Side-chain requirements of a minibinder against a Ferruginibacter HPt domain

The target is an HPt (histidine phosphotransfer) domain-containing protein from Ferruginibacter, and the sequence used may represent one domain of it. The site lies almost entirely on helices and is approached by a helical minibinder of 89 residues.

Target sequence: MYEAPITIDLSYLYSLTGGDKTFEHMLLTSTVMEVDIMVSGLKAAWESEEPAGIRKYAHSLVSVSAIAGMQQVEGWSRIIDQDFADGKFHPELTELVDNIIASWPAAKSQLEAVIADATSEAGISD

Starting binder sequence: MTVKEALEKLLALLERVAAEGNEVSFEEKINVAKPVNIIISRIAEEEGFSQEIKDRLEDVEEVLFEPEESDPQDIFDELIEIVREMIAA

Backbone model:
């Protein structure tokens, strides 16, 4: 399976931080850590065919993906969250789960590059 | 950034969204509250805040999981109160 590229648009995050580079750095760093945990959790829950766990991680991914600017991950996660609300395992959604898992390493690298730039700017700020 | 400084910035964000009034949709408020609650909960765990604080953050998380049944302003007010208590601790 080839890794699917996604687009990252941080305009929403920047609207929340209002140009505060220290806050931007903190929020991005925290968000990357939480997505990493949630993607790992989603993968484990999917492999165990545990509907409640799958929904829990998909639900959380909706909100943190929005902060991280990953609209495609947000969209995939929203479908999983909606369809798993009935408490049943829905194996037909495997492609959405695979897309989330496959896209995260490259997206994480892109976000880490933004964090590195924010660290440099924060170090200059008062 | 210190833990207190991080909490103060997260509080200011919550207070700004709450102050935007009725023109901020239910969904927009929830979209801010959910990730902020996740981050604050992580801070509470890692920094060893009281079990009372952690329990209240978990209660907020449970409400946010099923938000159509709750007034989003009540969720915001509780989260703001929790963060103020964390800063004061």
């Amino acid at each position: 399976m080839y890794e699917a590229p996604i687009t990252i648009d941080l305009s929403y995050l920047y609207s929340l931080t209002g140009g505060d580079k220290t806050f931007e750095h903190m929020l991005l760093t925290s968000t990357v850590m939480e997505v990493d945990i949630m993607v790992s959790g989603l993968k484990a829950a999917w492999e165990s065919e545990e509907p409640a766990g799958i929904r829990k991680y998909a639900h959380s991914l909706v909100s943190v993906s929005a902060i991280a600017g990953m609209q495609q991950v947000e969209g995939w996660s929203r479908i999983i969250d909606q369809d798993f609300a009935d408490g049943k395992f829905h194996p037909e959604l495997t492609e959405l789960v695979d897309n989330i898992i496959a896209s995260w390493p490259a997206a994480k690298s892109q976000l880490e590059a933004v964090i590195a730039d924010a660290t440099s700017e924060a170090g200059i700020s008062d | 950034m210190t833990v207190k400084e991080a909490l103060e910035k997260l509080l200011a964000l919550l207070e700004r969204v709450a102050a935007e009034g009725n023109e901020v949709s239910f969904e927009e408020k929830i979209n801010v509250a959910k990730p902020v609650n996740i981050i604050i909960s992580r801070i509470a765990e890692e920094e060893g805040f009281s079990q009372e604080i952690k329990d209240r953050l978990e209660d907020v998380e449970e409400v946010l999981f099923e938000p159509e049944e709750s007034d989003p302003q009540d969720i915001f007010d509780e989260l703001i109160e929790i963060v103020r208590e964390m800063i004061a601790a």

In the starting complex, the binder's first helix lies against Leu16, Asp20, Phe23 and Met26 of the target. Its second helix runs past target Ser30, Met33, Glu34, Met38, Ser63 and Ile67, and the end of its third helix meets target Arg55 and His59. All structures, and all gains, losses and neutral effects described here, are computed rather than measured. Each design is made from, and compared with, the best design so far, called the template. Mutations always refer to the binder.

The first design changes Pro35 to Val in the second helix, where the proline rests on target Ser63 and Ile67. Predicted binding is stronger than for the starting sequence. Valine keeps both contacts and adds target Val64. Elsewhere, binder Asn31 gains a hydrogen bond to target Ser63, and binder Glu27 forms a salt bridge with target Arg78, although it also approaches the like charge of target Glu74. Valine probably covers this nonpolar patch more fully while restoring a backbone amide to the helix. This design becomes the template.

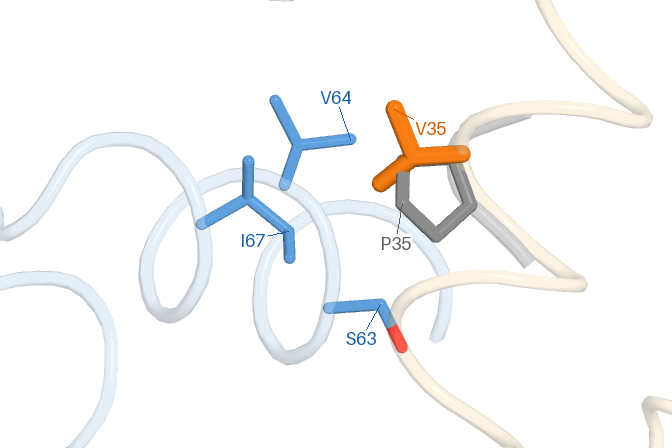
Pro35 to Val beside target Ser63, Val64 and Ile67, with the old side chain in gray, the new one in orange and target residues in blue. Throughout, dashed lines are the polar contacts of just the one model drawn; only those that persist from model to model count as bonds in the text.

Leu10 to Glu alters a first-helix residue that sits against target Phe23 and Met26. The variant is predicted to be a far weaker binder than the template. The pose shifts, and the glutamate hydrogen bonds to target Ser30 instead. Some new contacts form, but binder Met1 leaves target Thr22 and Met26, and binder Lys9 loses its salt bridge to target Asp20. A carboxylate is costly to strip of water, and the greasy surface that held the leucine probably cannot compensate it. Leu10 stays.

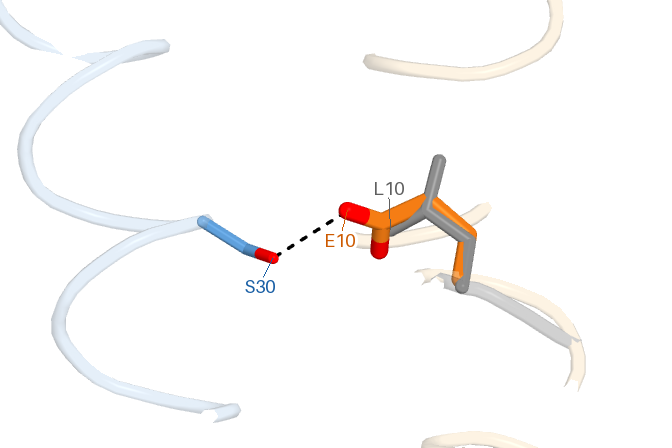
Leu10 to Glu with target Ser30, the template binder being superimposed on the new pose.

Phe65 to Glu replaces a third-helix ring that lies on target Arg55 and His59. In a word, the prediction is worse. The glutamate only grazes His59, and binder Lys34 stops packing against that histidine as well. An acid might seem suited to a basic patch, but it forms no salt bridge here, so the lost packing apparently goes unrepaid in this template. The mutation is set aside.

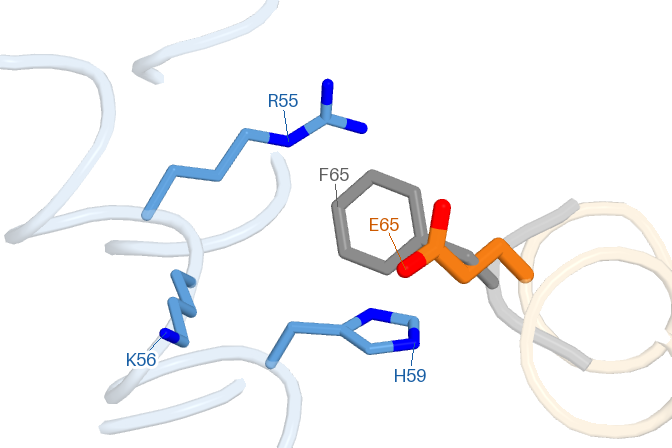
Phe65 to Glu near target Arg55, Lys56 and His59.

Lys34 to Met affects a second-helix residue that hydrogen bonds to target His59 and packs against both His59 and Ser63. Introduced into the template, it improves predicted binding. Methionine retains only the Ser63 contact, but the backbone of binder Leu64 now hydrogen bonds to target His59, and binder Phe65 reaches target Lys56. Removing a positive charge near the target's basic residues may let the third helix settle more closely. The template now carries Met34 and Val35.

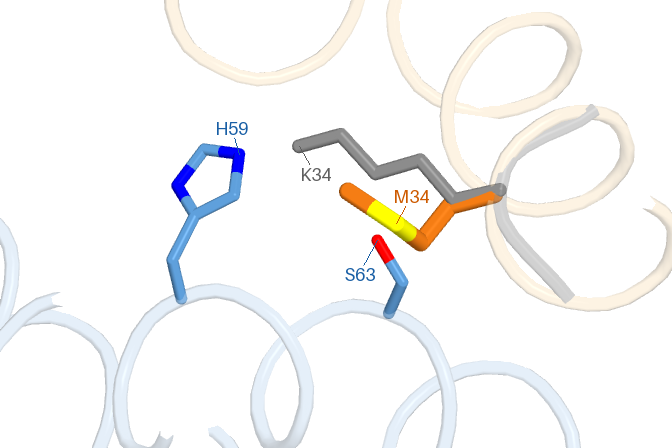
Lys34 to Met with target His59 and Ser63.

The next design combines Glu28 to Asp with Ile30 to Gln in the second helix. The original residues make only glancing contact with target Tyr12 and Ser63, respectively. Against the template, computed binding is weaker. Asp28 packs against Tyr12 and Gln30 remains marginal, while farther away binder Phe65 and Glu66 lose their packing and salt bridge with target Arg55. The local contacts do not explain that distant loss, and the two mutations cannot be separated. Neither is kept.

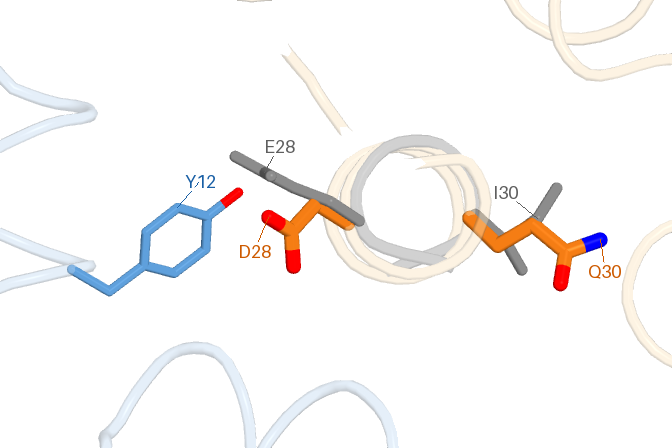
Glu28 to Asp and Ile30 to Gln, shown with target Tyr12.

Phe65 to Pro removes the ring that now spans target Arg55, Lys56 and His59. This variant is expected to bind far more weakly than the template. Proline touches only His59. Besides offering less surface, it lacks an amide hydrogen and restricts the backbone, which may distort the end of the third helix. The template is unchanged.

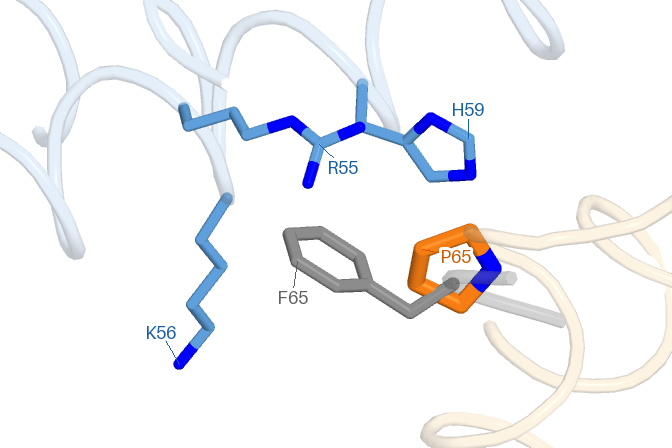
Phe65 to Pro beside target Arg55, Lys56 and His59.

Leu13 to Phe enlarges a first-helix residue in contact with target Leu16 and Phe23. The computed result is worse. Phenylalanine touches the same two residues, but binder Val32 loses contact with target Leu16. The larger, more rigid ring may crowd a space that leucine already fills, and it is not retained.

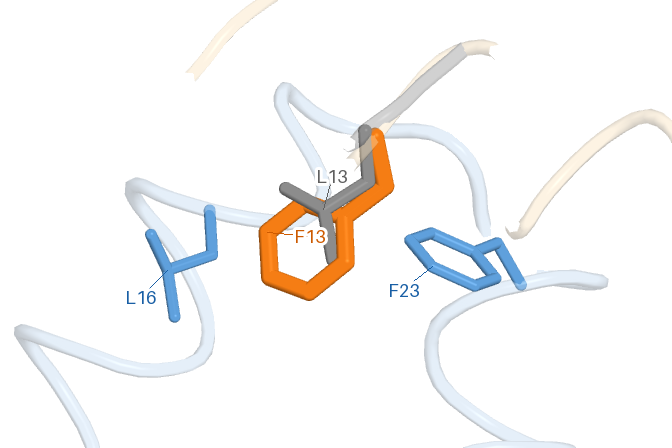
Leu13 to Phe with target Leu16 and Phe23.

Leu10 to Gln is paired with Leu13 to Val, changing both leucines that lie on target Phe23, the first also touching target Met26 and the second target Leu16. Together they are a large setback for predicted binding. Gln10 hardly reaches Phe23, and Val13 has no stable partner on the target. The pose shifts, bringing binder Met1 and Ala6 onto Phe23 and taking Met1 off target Thr22 and Met26. One side chain becomes polar and the other shorter, so both may contribute to undoing the hydrophobic cluster. The leucines stay.

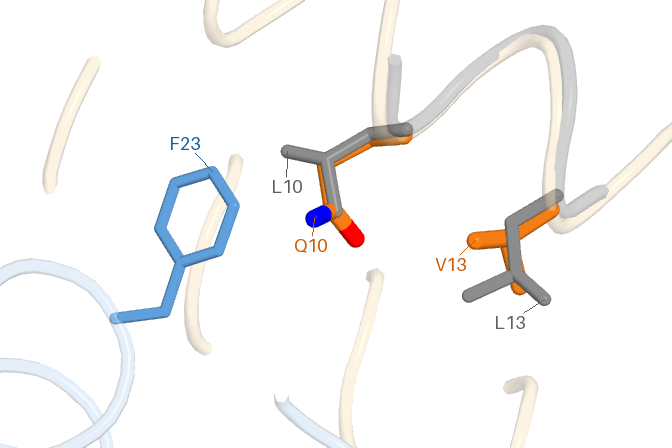
Leu10 to Gln and Leu13 to Val with target Phe23, the template binder being superimposed on the new pose.

Leu10 to Lys with Phe65 to Asn alters two separate regions, the contact with target Phe23 and Met26 and the contact with target Arg55, Lys56 and His59. Predicted binding is far weaker than for the template. The complex cannot be modelled with confidence, so no new contacts can be described. Losing nonpolar packing in both regions is a plausible cause, though the share of each is unknown. The design is discarded.

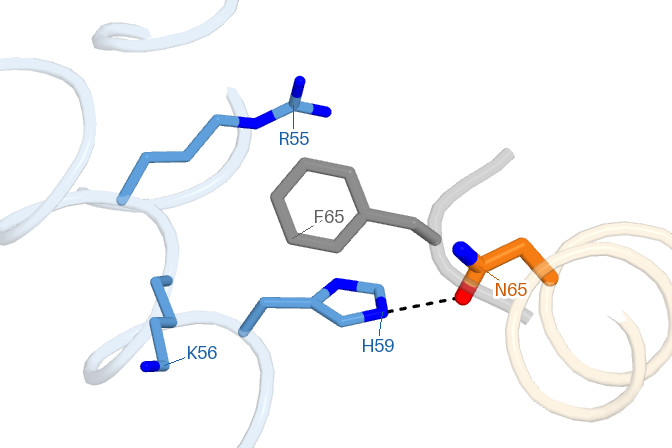
Phe65 to Asn, one mutation of the pair, with target Arg55, Lys56 and His59.

Arg16 to Asn shortens a first-helix side chain that hydrogen bonds to the backbone of target Leu16. The variant is essentially no different from the template in predicted binding. Asparagine makes no lasting contact with the target, and binder Lys9 no longer packs against target Asp20. The arginine's hydrogen bond probably contributes little, as is common where water can compete. With nothing gained, Arg16 remains.

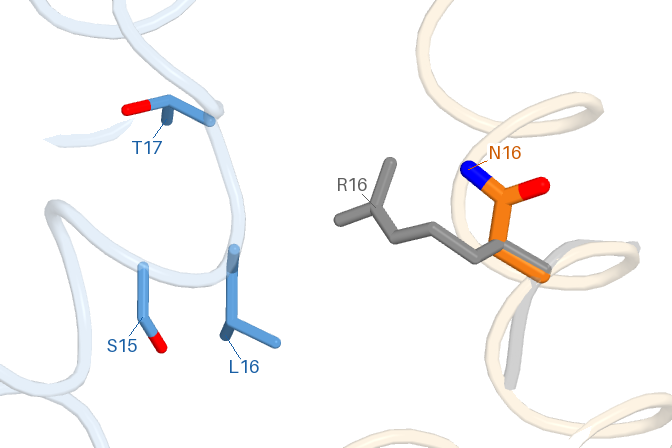
Arg16 to Asn near target Ser15, Leu16 and Thr17.

Leu10 to Asp puts a short acid in place of the leucine on target Phe23 and Met26. The prediction is much worse. Aspartate scarcely touches either residue. It resembles leucine in shape, so this result, together with the glutamate variant, suggests that the position depends on nonpolar character. The template keeps Leu10.

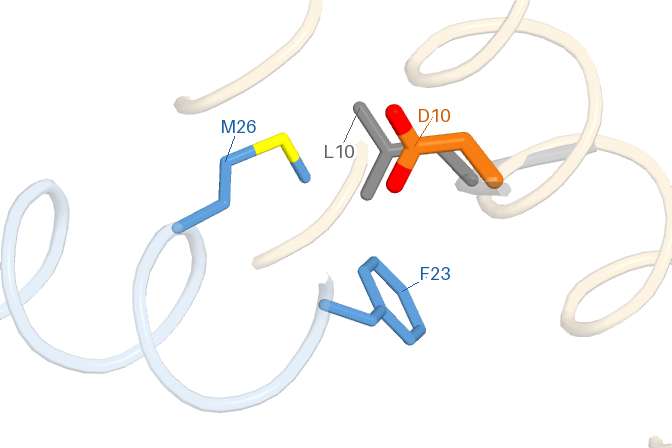
Leu10 to Asp with target Phe23 and Met26.

Arg42 to Tyr changes a second-helix residue that lies along target Met33 and forms a salt bridge with target Glu34. The mutation lowers predicted binding. Tyrosine preserves the Met33 contact but cannot form the salt bridge, and binder Val35 and Ile38 lose contact with target Ser63 and Met38, respectively. Arginine seems to suit this spot because it supplies both an aliphatic stem for the methionine and a charged tip for the glutamate. It is retained.

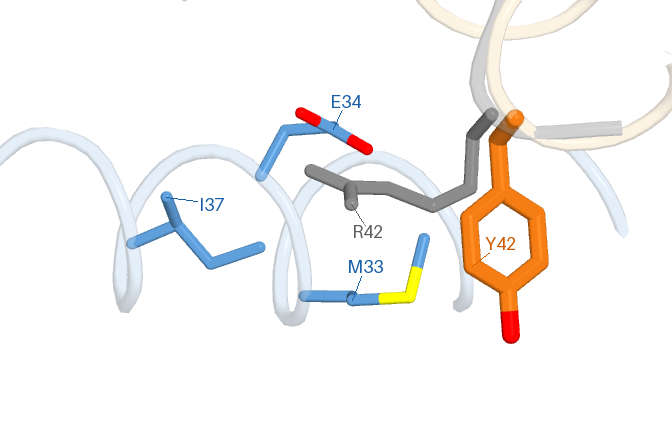
Arg42 to Tyr beside target Met33, Glu34 and Ile37.

Met1 to Tyr alters the binder's N-terminal residue, which rests on target Thr22 and Met26. Relative to the template, modelled binding is weaker. Tyrosine touches the same two residues, so the contacts offer no explanation. Met1 stays.

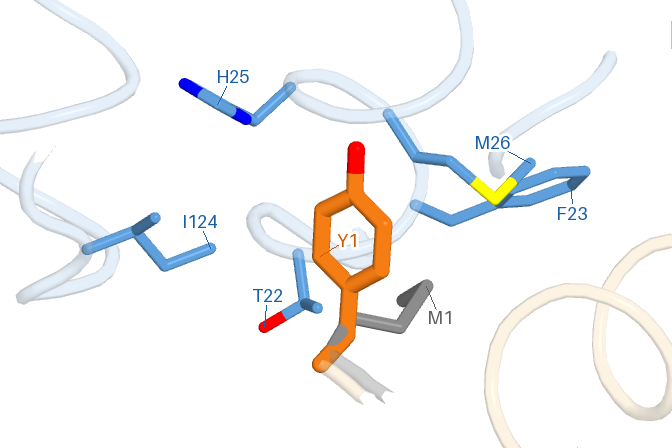
Met1 to Tyr with target Thr22, Phe23, His25, Met26 and Ile124.

Val35 to Tyr is combined with Phe65 to Glu. The valine contacts target Ser63, Val64 and Ile67, and the phenylalanine contacts target Arg55, Lys56 and His59. This variant is predicted to be a stronger binder than the template. Tyr35 packs against target Leu27, Val64 and Ile67, and hydrogen bonds to target Thr31 and the backbone of Leu27. Glu65 makes a backbone hydrogen bond to target Arg55. Binder Val32 moves from target Leu16 to Tyr12, and binder Asn31 loses contact with target Ile67.

Tyrosine appears well matched to this site, with a ring for the nonpolar side chains and a hydroxyl for the polar groups beside them. Since Phe65 to Glu alone was unfavorable, Tyr35 is the likelier source of the gain, but that comparison used an earlier template and Tyr35 is not tested alone. Both mutations enter the template.

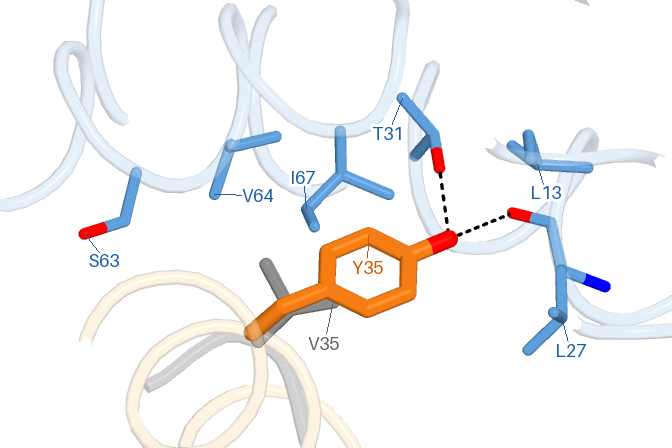
Val35 to Tyr, one mutation of the pair, with target Leu13, Leu27, Thr31, Ser63, Val64 and Ile67.

Leu64 to Lys and Glu65 to Ser change neighboring third-helix residues whose backbones hydrogen bond to target His59 and Arg55, respectively. The predicted outcome is worse. Both hydrogen bonds disappear, leaving Lys64 against His59 and Ser65 only just touching Arg55. Binder Asn31 and Met34 also lose their hydrogen bond and packing with target Ser63, and binder Lys9 stops packing on target Asp20. The pair makes the binder more positive opposite a basic patch, which may displace the backbone, although neither mutation is isolated. Both are rejected.

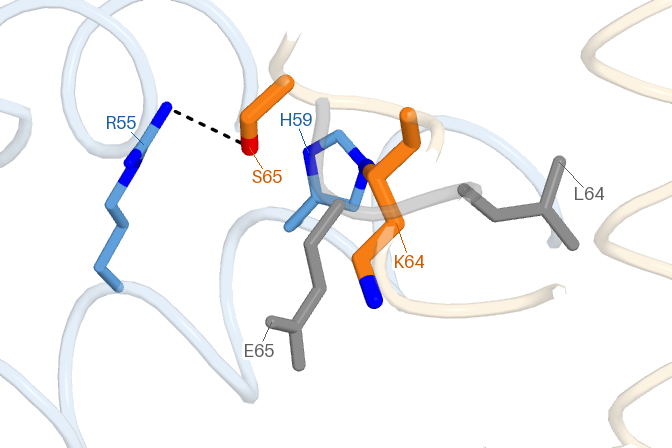
Leu64 to Lys and Glu65 to Ser with target Arg55 and His59.

Lys9 to Gly is paired with Glu65 to Leu. The lysine packs against target Asp20 and Phe23 and forms a salt bridge with Asp20, while the glutamate binds target Arg55 through its backbone. The pair is roughly neutral for predicted binding. Gly9 has only a slight contact with Phe23, whereas Leu65 keeps the backbone hydrogen bond and adds packing on target His59. Binder Tyr35 loses its hydrogen bond to the backbone of target Leu27. The two changes may each matter little, or they may offset one another. The template stands.

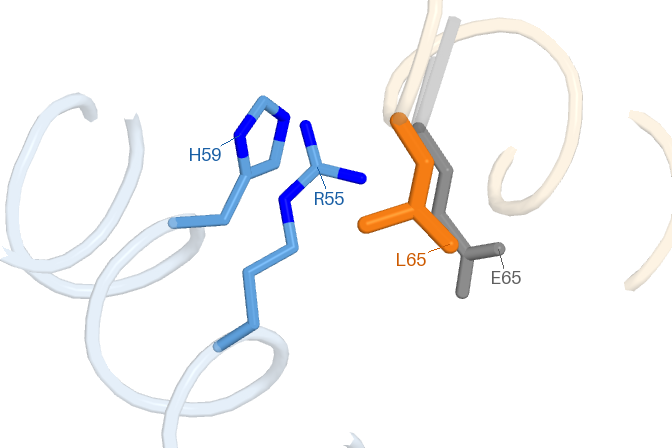
Glu65 to Leu, one mutation of the pair, with target Arg55 and His59.

Ala6 to Glu lengthens a first-helix residue that is only just in contact with target Met26. Predicted binding is about equivalent to that of the template. The glutamate packs against Met26, and binder Lys9 loses its packing on target Asp20. Unlike position 10, this position probably lies at the rim of the hydrophobic patch, where a carboxylate can remain in water. The mutation is not carried forward.

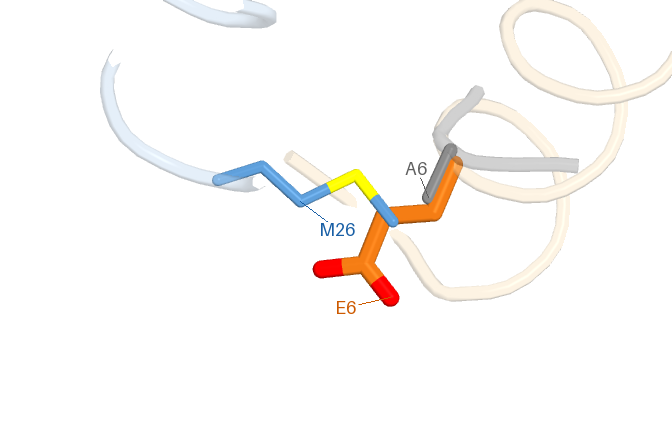
Ala6 to Glu beside target Met26.

The best design overall is the template bearing Lys34 to Met, Pro35 to Tyr (by way of Val) and Phe65 to Glu. It is predicted to bind far better than the starting design, and its interface is modelled with confidence.

Final binder sequence: MTVKEALEKLLALLERVAAEGNEVSFEEKINVAMYVNIIISRIAEEEGFSQEIKDRLEDVEEVLEEPEESDPQDIFDELIEIVREMIAA

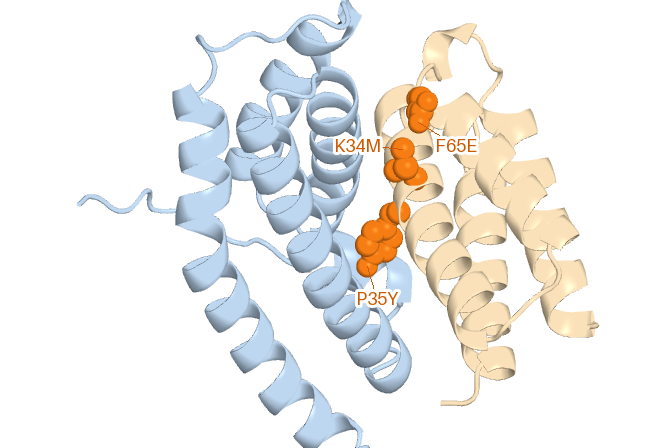
The final complex, with the target in pale blue, the binder in pale orange and side chains that differ from the start as orange spheres.

For this target, the predictions favor hydrophobic packing on Leu16, Phe23 and Met26, supplied by leucines at binder positions 10 and 13, with methionine preferred over tyrosine at position 1. At binder position 35 they favor valine over proline, and probably tyrosine most of all, because it covers target Leu27, Val64 and Ile67 while hydrogen bonding to target Thr31. They also favor methionine over lysine at binder position 34, against target Ser63, and arginine at position 42, paired with target Glu34.

Opposite target Arg55 and His59, the best design uses backbone hydrogen bonds from binder positions 64 and 65 and a salt bridge from binder Glu66. The preferred side chain at position 65 appears to depend on context, while positions 6 and 16 tolerate the polar replacements tried. The predictions argue against charged or polar residues at binder position 10, a bulky ring at 13, proline at 65, loss of the salt bridge at 42 and, more tentatively, positive charge facing the target's basic patch.